# Tuning an antibody Fv against an Hsp90 activator homologue from Anaerolineae

The target was the Activator of Hsp90 ATPase homologue 1/2-like C-terminal domain-containing protein from Anaerolineae.

Target sequence: MEKIAVERSIWINASLEQAWGAVTEPEQLNRWYATDYHWDIPRLKTGRNVRFYNKHDDSDAQVARIEVVDPLREFTLRWKPHPQYPVVSLVTSFLLEAESAGTRVTIRESGYEAVADDERQQWLDATGGGYTMSMENLKAHLEEKPLPY

Starting Fv, with its heavy chain (HC) and light chain (LC) each numbered sequentially: VH: DVQLQESGPSLVKPSQTLSLTCSVTGDSRSGVFRSWIRKFPGNRLEYMGYVMYDDVAIYNPSLKSRISITRDTSKNQYYLDLNSVTTEDTATYYCANHKLEYWGQGTLVTVSA VL: DIVLTQSPATLSVTPGNSVSLSCRASQSIYRKLHWYQQKSHESPRLLIKFANKLESGIPSRFSGSGSGTDFTLSINSVETEDFGMYFCQQHTFLSATFGGGTKLEIK

All structures and binding effects here were predicted from computer models, not measured.

## Variant 1: HC I58P/LC R31N

HC Ile58 lay against the target's helical Gln122, Asp125 and Ala126, while LC Arg31 formed salt bridges with target Asp57 and Asp58. With proline and asparagine in their places, predicted binding was far weaker, and the starting design remained the parent.

No reliable pose emerged. Losing the positive charge or distorting the backbone with proline could each have been responsible.

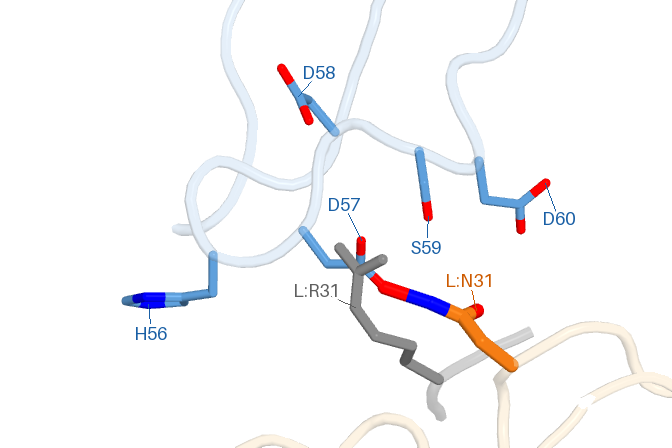
LC R31N near target Asp57 and Asp58, with the old side chain in gray, the new one in orange and the target in blue. Dashes in these pictures mark polar contacts in a single prediction; the text goes by what most predictions agree on, which may be fewer bonds.

## Variant 2: HC V32A/HC M52F/LC F93Q

HC Val32 touched target Tyr149, HC Met52 covered target Ala126 and Gly129, and LC Phe93 rested on target Trp123 and Ala126. The triple replacement ranked far lower and was dropped.

The complex could not be modelled with confidence. One suspect was polar glutamine taking the place of an aromatic ring beside the tryptophan.

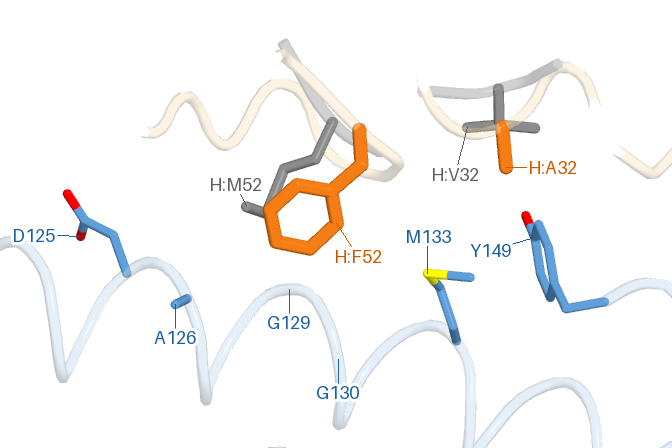
HC M52F/V32A with target Ala126, Gly129, Met133 and Tyr149.

## Variant 3: HC V32A

Here the only replacement was alanine for HC Val32, the CDR-H1 neighbor of target Tyr149. Predicted binding held about level, and the parent kept its valine.

Alanine still reached Tyr149, suggesting that valine's extra methyl groups added little.

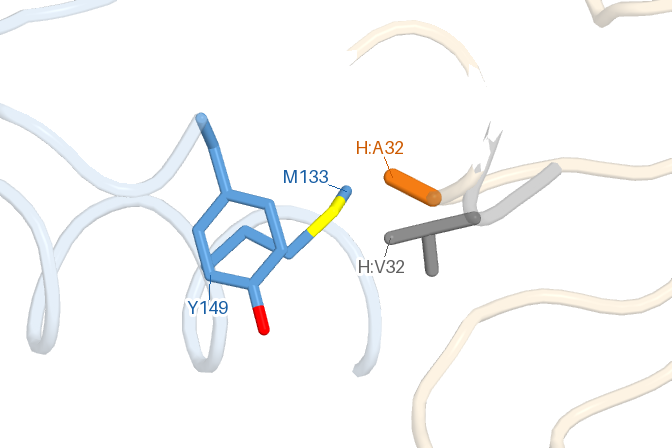
HC V32A beside target Met133 and Tyr149.

## Variant 4: HC Y53P

In CDR-H2, HC Tyr53 leaned on target Thr132 and Tyr149. Replacing it with proline was predicted to strengthen binding, and this variant became the parent.

Proline kept the Tyr149 contact and traded Thr132 for Met133. Its compact, nonpolar ring plausibly suited the methionine, and its restricted backbone may have steadied the loop.

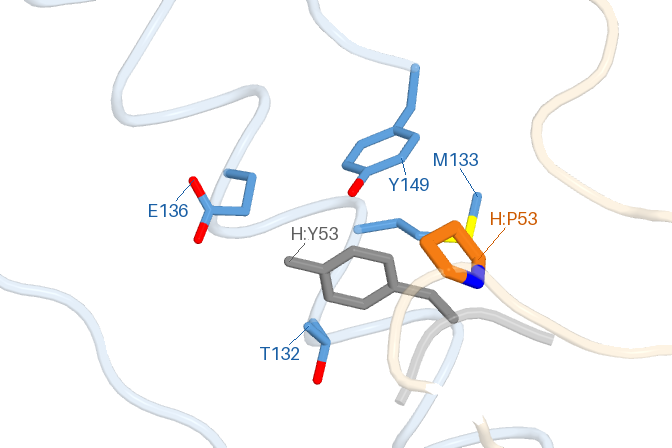
HC Y53P among target Thr132, Met133 and Tyr149.

## Variant 5: HC V56N/LC K32R

HC Val56 sat against target Asp125, and LC Lys32 made salt bridges to target Asp57 and Asp60. The asparagine and arginine pair underperformed in silico, so neither was kept.

Asparagine still touched Asp125, but arginine engaged only Asp60. Lysine may have fitted between the aspartates better than the broader arginine, although the HC replacement could also have contributed.

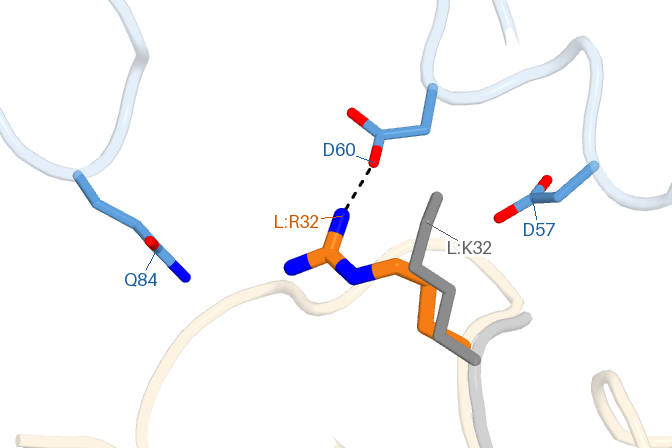
LC K32R with target Asp57, Asp60 and Gln84.

## Variant 6: HC M52F

HC Met52, lying over Ala126 and Gly129 on the target helix, was now changed to phenylalanine alone. The variant ranked about even with the parent, which stayed in place.

The ring preserved those contacts and also reached target Met133. Small helix residues leave room for a large hydrophobic partner, and either side chain apparently served.

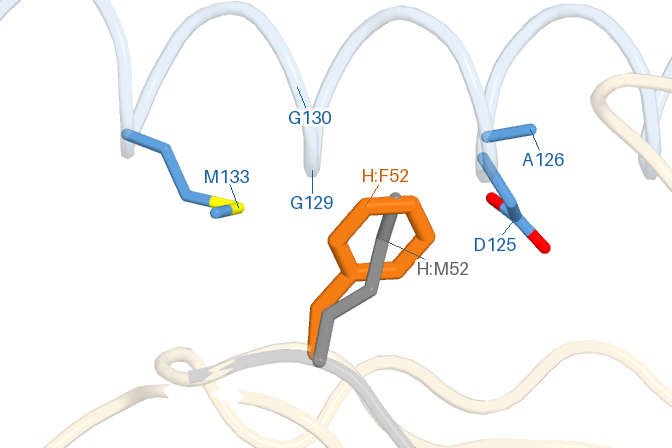
HC M52F next to target Ala126, Gly129 and Met133.

## Variant 7: HC V56T/LC T92S

Threonine replaced HC Val56 beside target Asp125, and serine replaced LC Thr92, a CDR-L3 residue with no persistent target contact. Predicted binding was stronger, and both were carried forward.

HC Thr56 stayed against Asp125, and LC Ser92 remained unengaged. Elsewhere, LC Tyr30 picked up target Ser59, while HC Met52 lost target Ala126. Threonine has valine's branched shape plus a hydroxyl, which may suit an acidic neighbor, but neither replacement was tested alone.

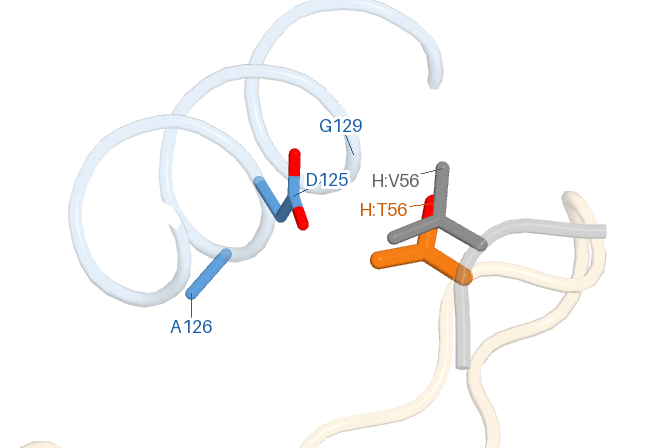
HC V56T near target Asp125, Ala126 and Gly129.

## Variant 8: LC Y30R/R31S

In CDR-L1, LC Tyr30 touched target Ser59 and Asp60, while LC Arg31 paired with target Asp57 and Asp58. Moving the arginine one position earlier and leaving serine behind was predicted to weaken binding. The parent was unchanged.

The new arginine touched Asp60 without a salt bridge, and serine only grazed the target loop. LC Lys32 also lost Asp57, though LC Ile2 gained target Gln84. Since net charge was unchanged, its placement probably mattered, as might the missing tyrosine ring.

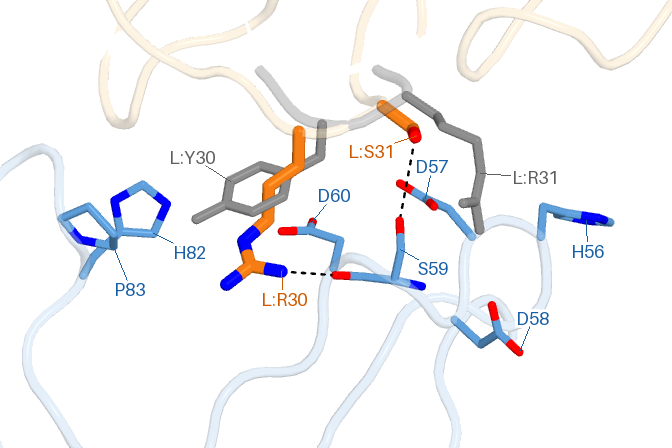
LC Y30R/R31S alongside target Asp57, Asp58, Ser59 and Asp60.

## Variant 9: HC V32A

Alanine was tried again at HC Val32, which in this parent had no consistent contact with the target. The ranking hardly moved, and valine stayed.

Alanine made no lasting contact either, as might be expected at the margin of an interface.

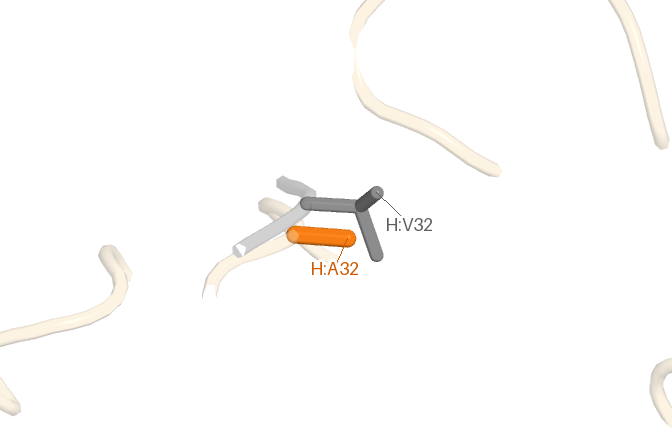
HC V32A, with no target residue near enough to be shown.

## Variant 10: HC I58L/LC K53S

HC Ile58 spanned target Gln122, Asp125 and Ala126, and LC Lys53 in CDR-L2 lay along target His56. With leucine and serine there, the design ranked lower and was set aside.

Leucine missed Asp125, and serine fell short of His56. The backbone hydrogen bond from HC Tyr59 to Gln122 disappeared, as did the contact between LC Tyr30 and target Ser59. Altered branching may have shifted CDR-H2, while the shorter LC side chain may have cost useful packing.

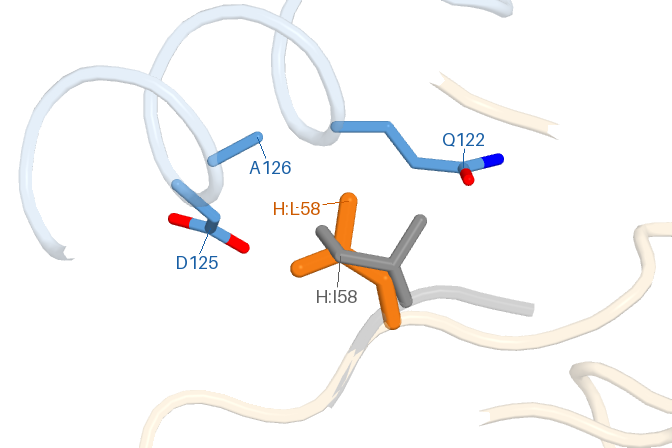
HC I58L facing target Gln122, Asp125 and Ala126.

## Variant 11: HC F33I/HC M52F/LC S95I

HC Phe33 contacted target Met133, HC Met52 now touched only target Gly129, and LC Ser95 had no regular partner on the target. Together, the replacements outperformed the parent in silico, and all three were adopted.

HC Ile33 retained Met133, HC Phe52 covered Ala126, Gly129 and Met133, and LC Ile95 made no stable contact. HC Arg29 settled onto the target's terminal Leu147, Pro148 and Tyr149, while LC Tyr30 let go of target Ser59. HC M52F had been neutral in an earlier parent, so the smaller isoleucine may have made room for its ring, though an indirect effect of LC S95I was also possible.

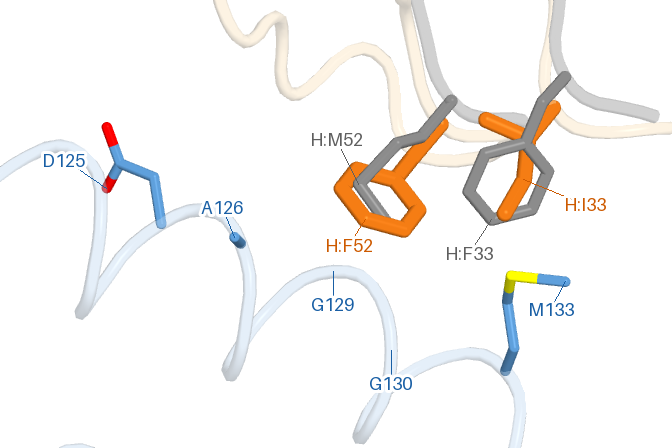
HC M52F/F33I with target Ala126, Gly129 and Met133.

## Variant 12: HC P53V/D54N

HC Pro53 nestled against target Met133 and Tyr149, and HC Asp54 hydrogen-bonded to target Thr132. Valine and asparagine made predicted binding much weaker and were discarded.

Asparagine preserved the hydrogen bond, but valine lost Met133, and HC Arg29 came away from the target's tail. LC Ile2 gained target Gln84. The pattern suggested that proline helped shape this region, although removing the aspartate's charge may have mattered too.

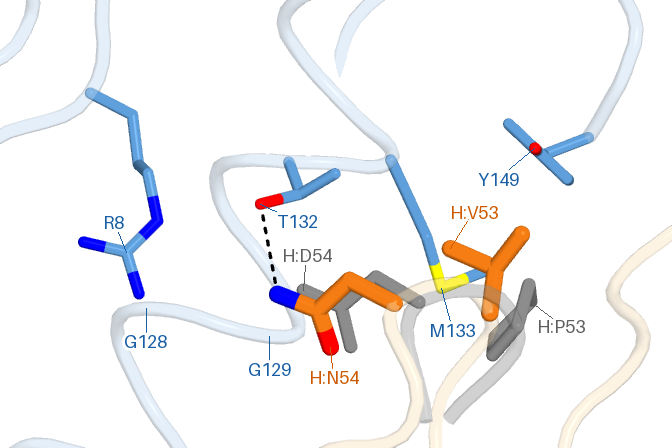
HC D54N/P53V near target Arg8, Thr132, Met133 and Tyr149.

## Variant 13: HC F52V/LC I29M

HC Phe52 stretched across target Ala126, Gly129 and Met133, whereas LC Ile29 only brushed target Asp57 and Gln84. The valine and methionine variant ranked far below the parent, which was retained.

Valine reached only Gly129, and methionine stayed as peripheral as isoleucine had been. HC Asp54 left target Thr132 for a salt bridge with target Arg8. Valine was probably too short to cover the helix, though methionine might also have disturbed CDR-L1 from within.

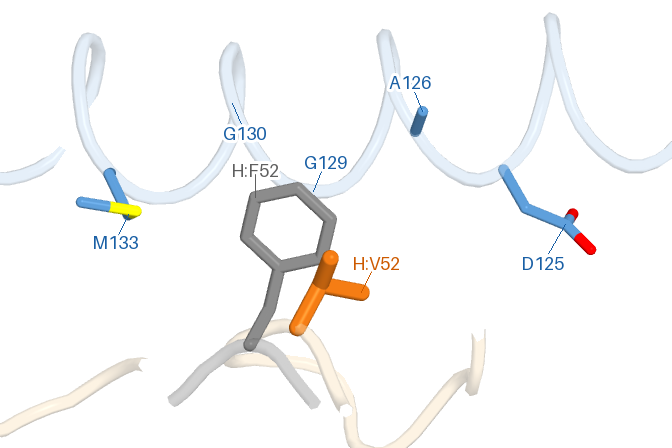
HC F52V opposite target Ala126, Gly129 and Met133.

## Variant 14: HC F52H

Histidine alone replaced HC Phe52 over the same patch of target Ala126, Gly129 and Met133. This was predicted to weaken binding, so phenylalanine remained.

Histidine held Ala126 and Gly129 but not Met133. Methionine had made those same contacts and matched phenylalanine in variant 6, so histidine's polarity on a nonpolar surface was the likelier cause.

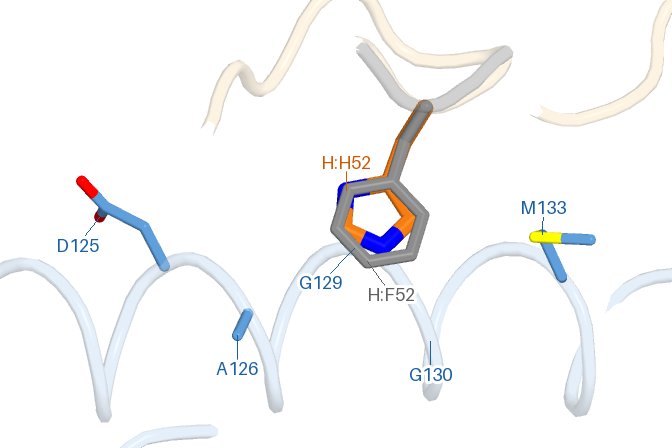
HC F52H beside target Ala126, Gly129 and Met133.

## Variant 15: HC T56F/LC R31L

HC Thr56 rested on target Asp125. LC Arg31, without its earlier salt bridges in this parent, touched target Asp57 and made a backbone hydrogen bond to it. Phenylalanine and leucine underperformed by a wide margin in silico and were not kept.

Phenylalanine merely skimmed Asp125 and target Arg8. Leucine maintained arginine's contacts, but LC Lys32 lost its packing against Asp57. Excess bulk by the helix and less positive charge by the acidic loop were both plausible causes.

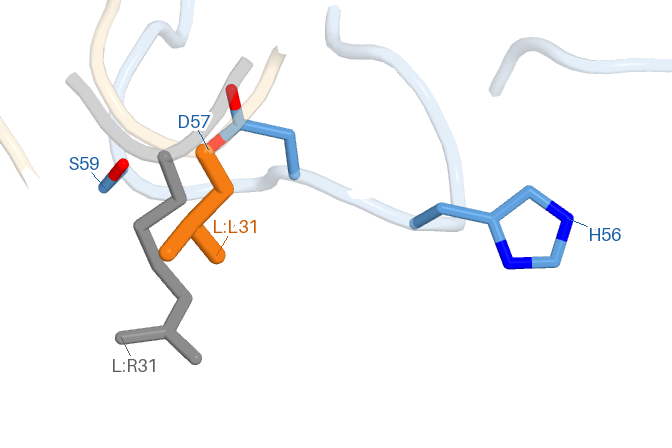
LC R31L with target His56, Asp57 and Ser59.

## The final design

Variant 11 was the best overall and ranked far above the start. It carried HC F33I/M52F/Y53P/V56T and LC T92S/S95I, and its interface was predicted with confidence.

Final sequence: VH: DVQLQESGPSLVKPSQTLSLTCSVTGDSRSGVIRSWIRKFPGNRLEYMGYVFPDDTAIYNPSLKSRISITRDTSKNQYYLDLNSVTTEDTATYYCANHKLEYWGQGTLVTVSA VL: DIVLTQSPATLSVTPGNSVSLSCRASQSIYRKLHWYQQKSHESPRLLIKFANKLESGIPSRFSGSGSGTDFTLSINSVETEDFGMYFCQQHSFLIATFGGGTKLEIK

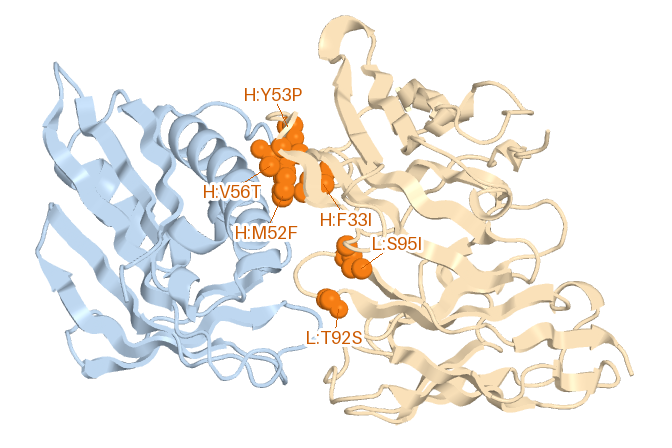
The final complex, with the target in pale blue, the Fv in pale orange and the replaced side chains as orange spheres.

## What this target wants from a binder

Along the target's helical surface from Gln122 to Met133, the predictions favored close, mostly hydrophobic packing. That meant a large nonpolar side chain at HC 52 and proline at HC 53, the only replacement that improved the ranking alone. The best design also placed HC Ile33, Thr56 and Ile58 and LC Phe93 and Leu94 on this surface, with hydrogen bonds from HC Asp54 and Tyr59. At the target's tail, HC Arg29 added packing, while HC 32 had accepted valine or alanine.

Around the target's acidic loop from His56 to Asp60, the models favored well-placed positive side chains, LC Arg31, Lys32 and Lys53, flanked by the aromatic LC Tyr30 and Phe50.

The predictions argued directly against histidine at HC 52. Less certainly, because these replacements came in combinations, they disfavored valine at HC 52 or 53, asparagine or phenylalanine at HC 56, proline or leucine at HC 58, glutamine at LC 93, and removing, moving or reshaping the positive side chains that faced the acidic loop.